User: Which surface of the target, a DUF3459 domain-containing protein, does this nanobody cover?

Target: HVEINAAEEFDDPGSVYSFYKKLIAMRHNNATIATGEWNLVAADSEQVYSFTRTSGDDTILVIVNLTDRTAQVPAEVAQLLEDGVGESQVLLSTYDAVHSVKSVARGELARWEGVMIQL

Starting nanobody: QVQLQESGGGLVQAGGSLRLSCAASGTISSDYLDGWYRQAPGKQREWVAGITVRGFTLYADFVKGRFTISRDNAKNTVFLQMNSLKPEDTAVYYCNRESIYDDGSTGPWGKGTQVTVSS

Computed backbone of the complex, before any changes:
Amino acid sequence: HVEINAAEEFDDPGSVYSFYKKLIAMRHNNATIATGEWNLVAADSEQVYSFTRTSGDDTILVIVNLTDRTAQVPAEVAQLLEDGVGESQVLLSTYDAVHSVKSVARGELARWEGVMIQL
Amino acid sequence: QVQLQESGGGLVQAGGSLRLSCAASGTISSDYLDGWYRQAPGKQREWVAGITVRGFTLYADFVKGRFTISRDNAKNTVFLQMNSLKPEDTAVYYCNRESIYDDGSTGPWGKGTQVTVSS
């Protein structure tokens, strides 16, 4: 994980810290986020931290670029998005949902970009 | 230049359904993201849903499974099926076809189609 300077990141709405705070808050209202089985995805990626939370057929995918430069969406993550046939829903994004939809479509994440997707 | 024409809006009671259509002209390409935006009086335009040529979809968080975006490539038409409508869904709805490589969502915007949900 990238070390975050709390004072600097606290005031930056695009920060990884802000993304994780919101993700933690969502656990109170989403059983899959709170209690779903956690699985690391693309563990060998040096830039992208990715995991899923799964409860029954309900899967939430989280993808975070932990670096200050553009990162490729790892192949294993891209495969999950392809396999998520049907309606995917952006639940949380560091920038905004349109930015994240385009990032996913291009296969690239901007610096510090986090996205949470209901598969 | 691509021309987009929205239709299908109207007045509906809360809990009801509407289906919006977006007839498009021009080339179908994997370099584009088709989508729907909405704008309520006094508010900023906000993204609702997006779909790629291959049919990969993503939705804004507030949709919560109530809306479904789809496309018919043979007719170059994009649809938004809206179910379980709430008064807060009242807005002018716009469709858009935009490059996945461009920043943001910019005009020109057409007239859109008005959706009004009564309580």

Model: It covers a helix face, A97 to R106, and a neighboring strand, S88 to V90. The binder's CDR2 lies along the strand, CDR1 and framework residues meet the helix's hydrophobic side chains, and CDR3 reaches target K102, A105 and R106. Numbering is sequential along each chain, not an antibody scheme. Structures and outcomes alike are computed, so every verdict rests on prediction rather than experiment.

User: What does L58Y do in CDR2?

Model: It is predicted to stabilize the complex and becomes the working design. Leucine rests against target S88, V90 and V101, and the larger tyrosine keeps S88 and V101. Binder D61 gains a hydrogen bond to target Q89, while binder F56 and Y59 lose some packing, so the benefit may come from the neighborhood rearranging.

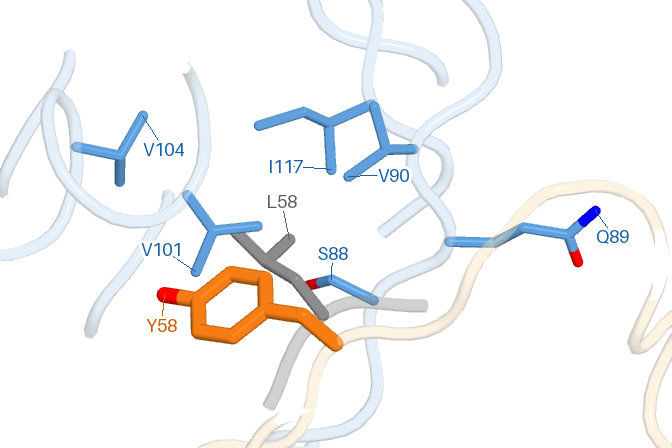
L58Y, with the old side chain gray and the new one orange, beside target residues in blue, including S88, V90 and V101. In every panel, a dashed line is a polar contact in that particular model; some don't hold up in repeat predictions, and the text doesn't count them.

User: And Y59F, next door?

Model: Predicted stability is about the same, so it is not kept. Either residue bonds through its backbone to target S88 and V90, which needs no hydroxyl. Phenylalanine also touches target E87, without evident benefit.

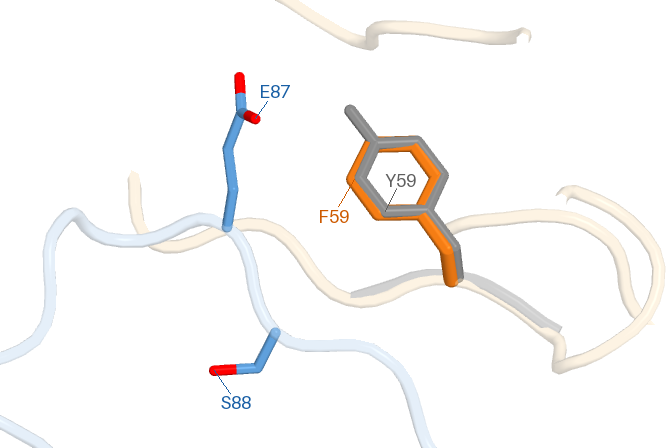
Y59F with target E87 and S88.

User: What if Y59F comes with L33E in CDR1 and E98Q in CDR3?

Model: This mutant is predicted to destabilize the complex greatly, and it cannot be placed reliably. In the working design, L33 lies against target V101 and E98 forms a salt bridge with target K102. Putting a charge beside valine or neutralizing the bridge could each be costly, but their effects are not separated.

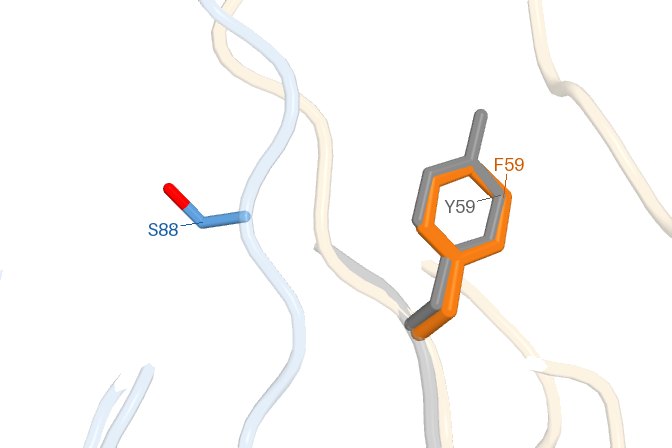
Y59F near target S88, with the mutant laid onto the earlier design's pose.

User: How does D102E in CDR3 fare?

Model: The prediction is essentially unchanged, and aspartate stays. The backbone hydrogen bond to target K102 survives the longer side chain, although binder D61 loses its bonding to target Q89.

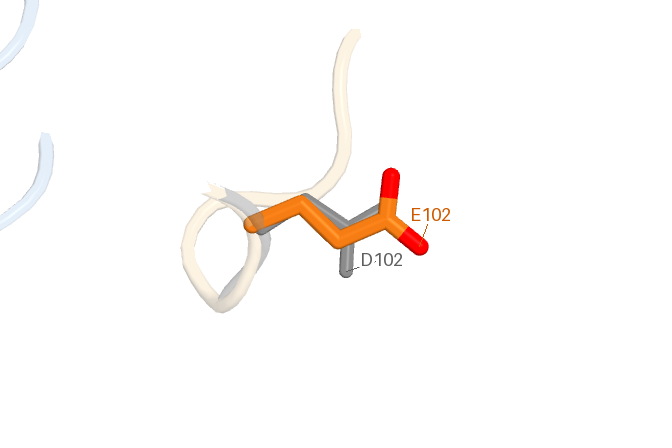
D102E, with no target residue close enough to draw.

User: What about G55K in CDR2 with E98Y and I100W in CDR3?

Model: Together they are predicted to destabilize the complex severely, leaving no dependable pose. Beforehand, binder G55 grazes target G86, E98 pairs with target K102, and I100 fits against target K102, A105 and R106. Lost charge pairing and added bulk are both plausible causes.

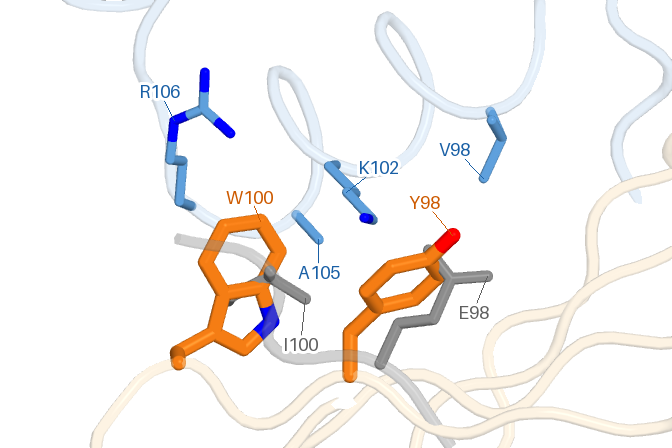
I100W and E98Y laid onto the earlier design's pose, with target V98, K102, A105 and R106.

User: What happens with G104P in CDR3?

Model: It comes out neutral in the prediction and is set aside. Glycine's backbone hydrogen bond to target K102 gives way to proline packing against target V98 and H99. The backbones of binder S99 and D103 now bond to that lysine, perhaps compensating.

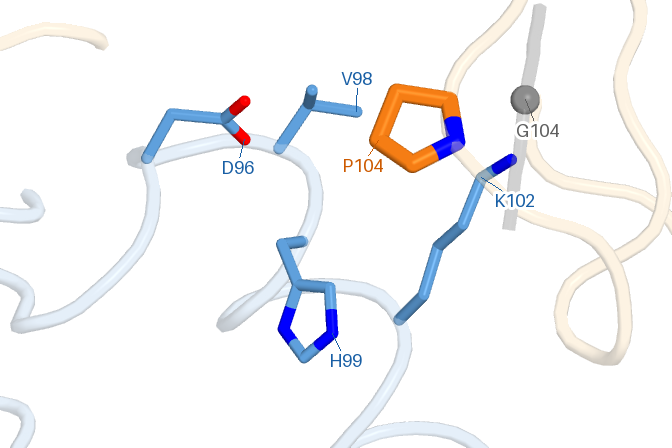
G104P with target D96, V98, H99 and K102.

User: And its neighbor, D103G?

Model: Modelled stability hardly moves, so the working design stands. Aspartate only brushes target H99 and glycine makes no lasting contact, suggesting there is little to lose.

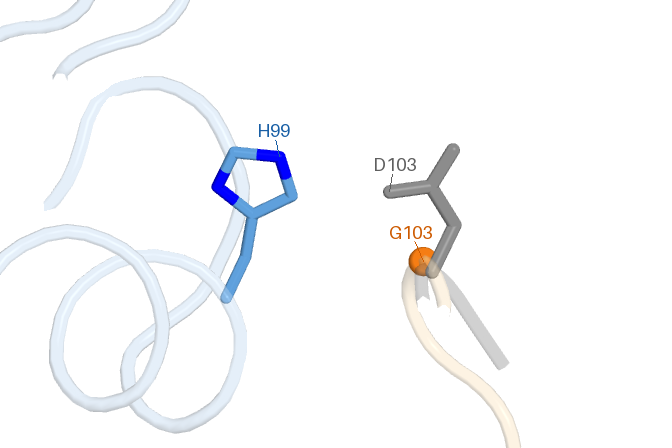
D103G with target H99.

User: What does S99Y do in the same loop?

Model: It makes no appreciable predicted difference and is not adopted. Serine and tyrosine both merely skim target K102, so the ring finds no new packing.

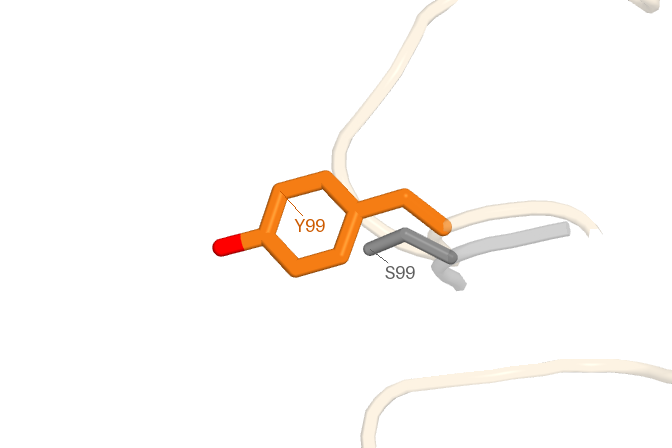
S99Y, with no target residue near enough to show.

User: How about F56L and Y59F in CDR2 with T106E in CDR3?

Model: This mutant is predicted to stabilize the complex, and all three substitutions enter the working design. The pose shifts. Where F56 lay against target E82, L56 nestles among target S88, V90, V101, V104 and I117, a largely hydrophobic pocket between strand and helix. Binder F59 trades the tyrosine's backbone bonds for packing against target Q89, and binder position 106 has no stable contact before or after.

Binder G55 and T57 gain hydrogen bonds to the target S88 backbone, and L33 reaches target K102, while binder W47, T57 and Y58 give up some earlier contacts. Leucine's fit is a tempting explanation, but this mutant does not isolate it.

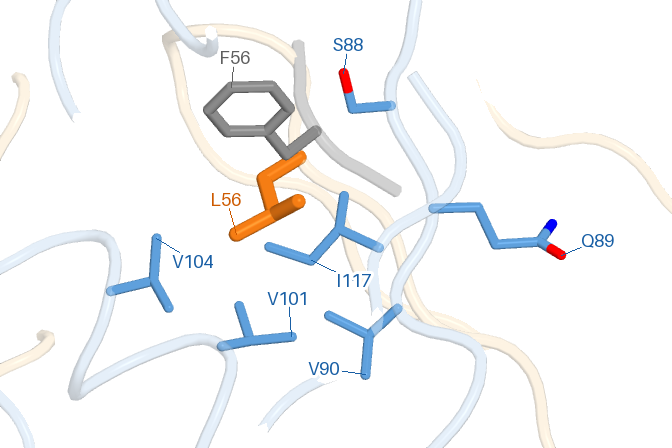
F56L, with the old binder laid onto the new pose, among target residues including V90, V101, V104 and I117.

User: What does E98W do by itself?

Model: It is predicted to destabilize the complex sharply. Glutamate packs against target K102 and pairs with its positive charge, whereas tryptophan holds no steady contact. This suggests the salt bridge matters, though the ring's bulk may also contribute.

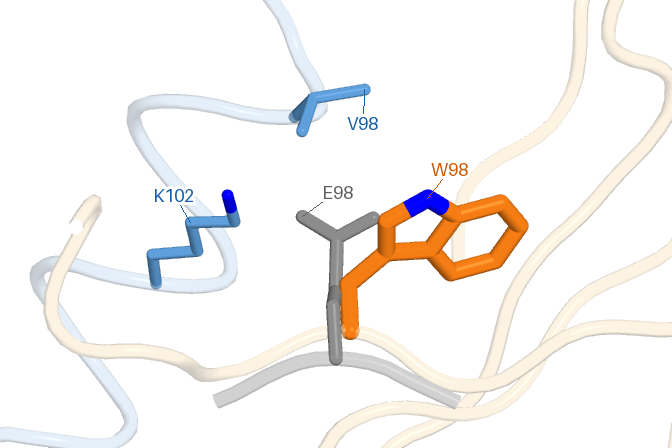
E98W with target V98 and K102.

User: And G55S in CDR2?

Model: Predicted stability stays level, and glycine remains. Serine preserves the backbone bond to target S88 and adds contact with target E87, while binder R54 gains packing against target E82. These additions bring no clear advantage.

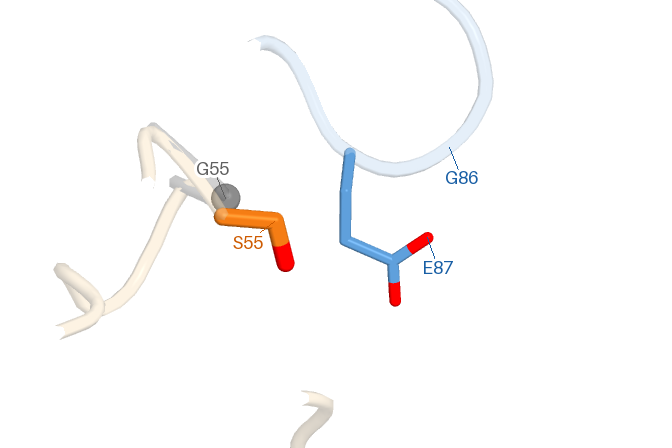
G55S with target G86 and E87.

User: What about L33M, G55W and I100W, one in each CDR?

Model: The combination is predicted to destabilize the complex heavily, with no trustworthy placement. In the working design, L33 contacts target V101 and K102, G55 bonds to target S88, and I100 sits against the helix's end. Enlarging all three may crowd the interface, though none can be blamed individually.

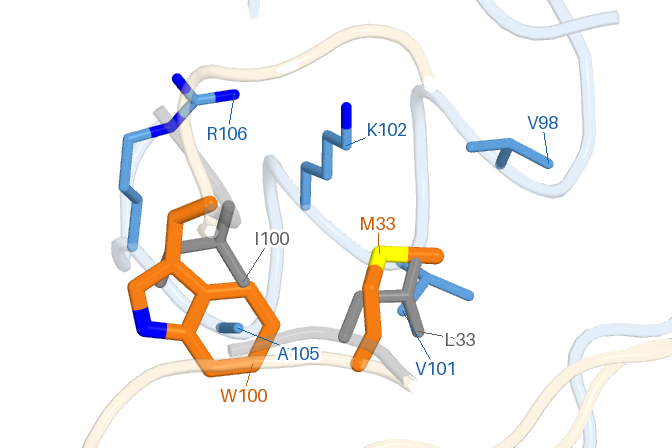
I100W and L33M with target V98, V101, K102, A105 and R106.

User: And T52G in CDR2 with E98Y and D102Y in CDR3?

Model: These are predicted to destabilize the complex by a wide margin. Binder position 52 touches the helix only lightly either way. Y98 loses the salt bridge to target K102, and Y102 loses the backbone bond to it. Binder G55 also stops bonding to target S88, and I100 stops packing against target R106. Losing hold of the lysine probably contributes, consistent with E98W.

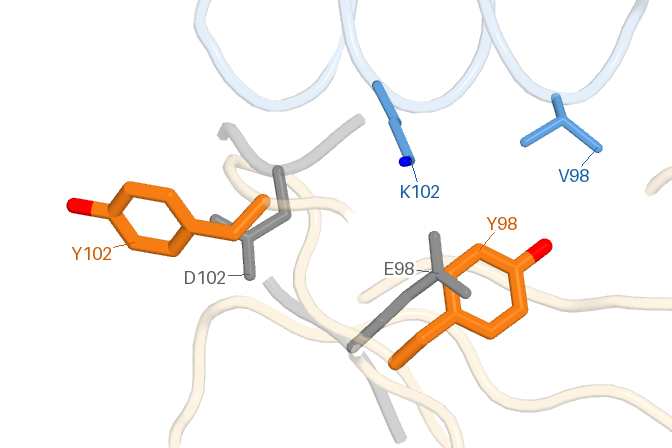
E98Y and D102Y with target V98 and K102.

User: What does the isomer swap L56I do?

Model: It is predicted to destabilize the complex, so leucine stays. Leucine fills the pocket reaching target V101 and I117, but isoleucine only grazes target S88, V90 and V104. Branching nearer the backbone probably gives a poorer fit despite similar hydrophobicity.

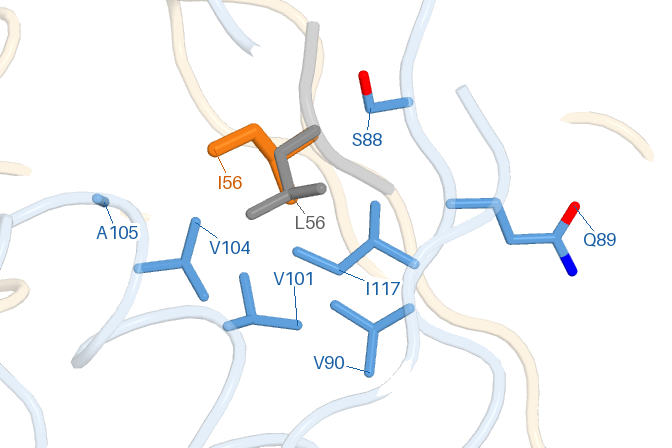
L56I among target residues including S88, V90, V101, V104 and I117.

User: How does I100F fare in CDR3?

Model: The prediction is that it destabilizes the complex. Phenylalanine retains packing with target A105 and R106 and the backbone bond to R106, but loses contact with target K102. Binder Y58 picks up target V90, apparently without making up the difference. A flat ring may suit this spot less than a compact aliphatic group.

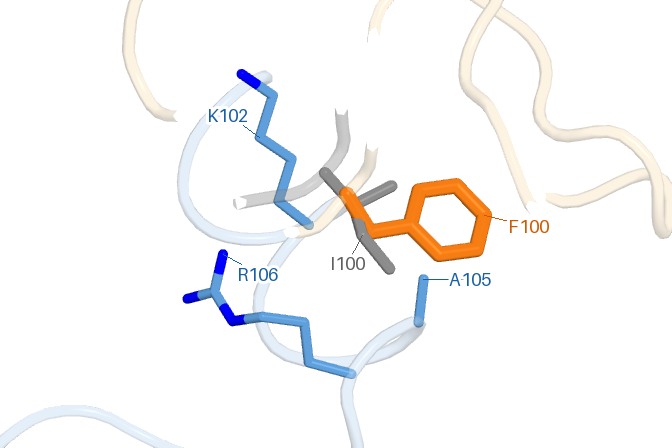
I100F with target K102, A105 and R106.

User: What about G55R?

Model: Arginine is predicted to stabilize the complex and joins the working design. It keeps the backbone bond to target S88 and lies against target E87. Serine does so too without benefit, so contacts alone do not explain the gain. Attraction to the acidic E87 might, although no salt bridge appears. The similarly charged G55K came with other substitutions in an earlier design, so it does not test this idea.

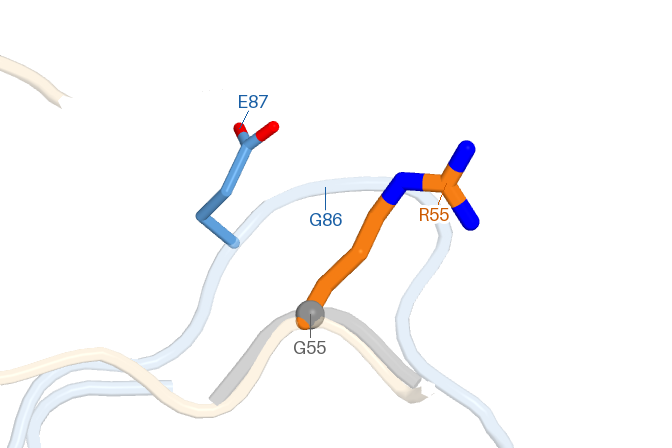
G55R with target G86 and E87.

User: And D34E in CDR1 with Y101P and D102E in CDR3?

Model: This mutant is predicted to destabilize the complex strongly. Binder position 34 has no persistent contact either way. Proline loses the tyrosine's packing against target R106, and binder E102 lacks the backbone bond to target K102. Since D102E alone was neutral earlier, proline may be distorting the loop, though an indirect effect of D34E remains possible.

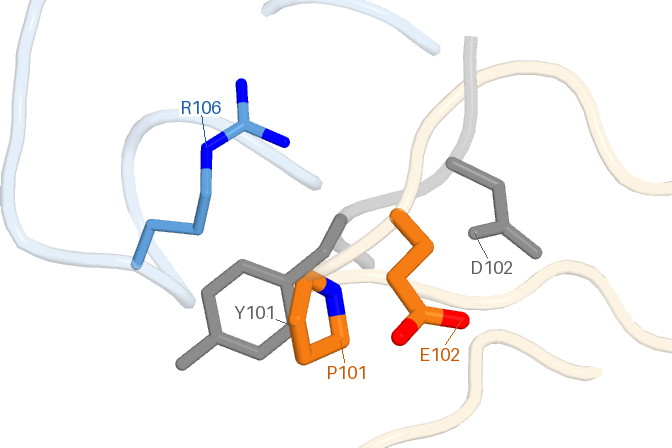
D102E and Y101P with target R106.

User: What does Y58A do in CDR2?

Model: It is predicted to stabilize the complex and is carried forward. Tyrosine by now rests on target A97, V98 and V101, whereas alanine contacts V90, A97 and V101. Binder W47 gains packing against target A97, and binder S99 a backbone bond to target K102. Tyrosine was favored over leucine before the pose shifted, so the preferred size may depend on context, with a methyl group now letting the surfaces settle closer.

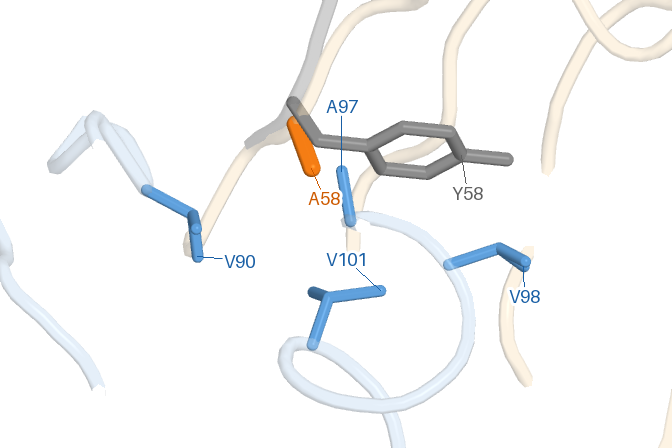
Y58A with target V90, A97, V98 and V101.

User: Which design comes out best overall?

Model: The working design with G55R, F56L, L58A, Y59F and T106E, which together are predicted to stabilize the complex greatly relative to the start. Its interface is modelled with confidence.

Final nanobody: QVQLQESGGGLVQAGGSLRLSCAASGTISSDYLDGWYRQAPGKQREWVAGITVRRLTAFADFVKGRFTISRDNAKNTVFLQMNSLKPEDTAVYYCNRESIYDDGSEGPWGKGTQVTVSS

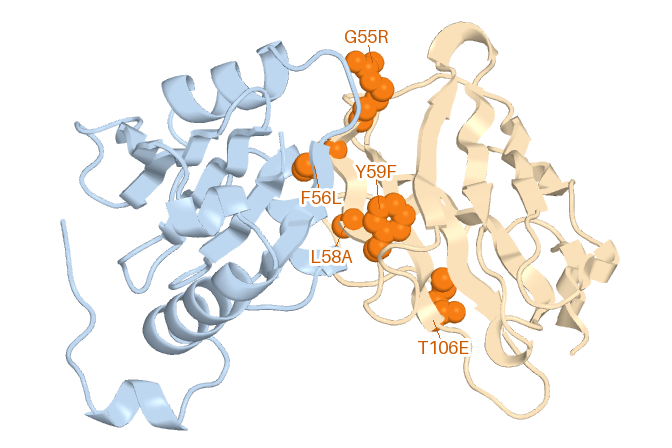
The whole final complex, with the target pale blue, the binder pale orange and side chains that differ from the start as orange spheres.

User: So what does this target want from a binder?

Model: The predictions favor a CDR2 that pairs with the target strand, using the backbones of binder R55 and T57 against target S88 and V90. They favor leucine at 56 for the hydrophobic pocket, arginine at 55 beside target E87 and, in this pose, a small alanine at 58. Binder R54 adds a salt bridge to target E82.

Along the helix, the favored design keeps hydrophobic L33 and W47 over target V101, A97 and V98. It holds target K102 with an acidic side chain at binder 98 and with CDR3 backbone hydrogen bonds, while the binder's aliphatic I100 and aromatic Y101 cover target R106.

The predictions argue against replacing binder E98, putting isoleucine at 56 or placing an aromatic ring at 100. Glutamate or methionine at 33, tryptophan at 55 and proline at 101 are suspect, but appear only in combinations. The single substitutions at binder 59, 99 and 102 to 104 are tolerated without any predicted gain.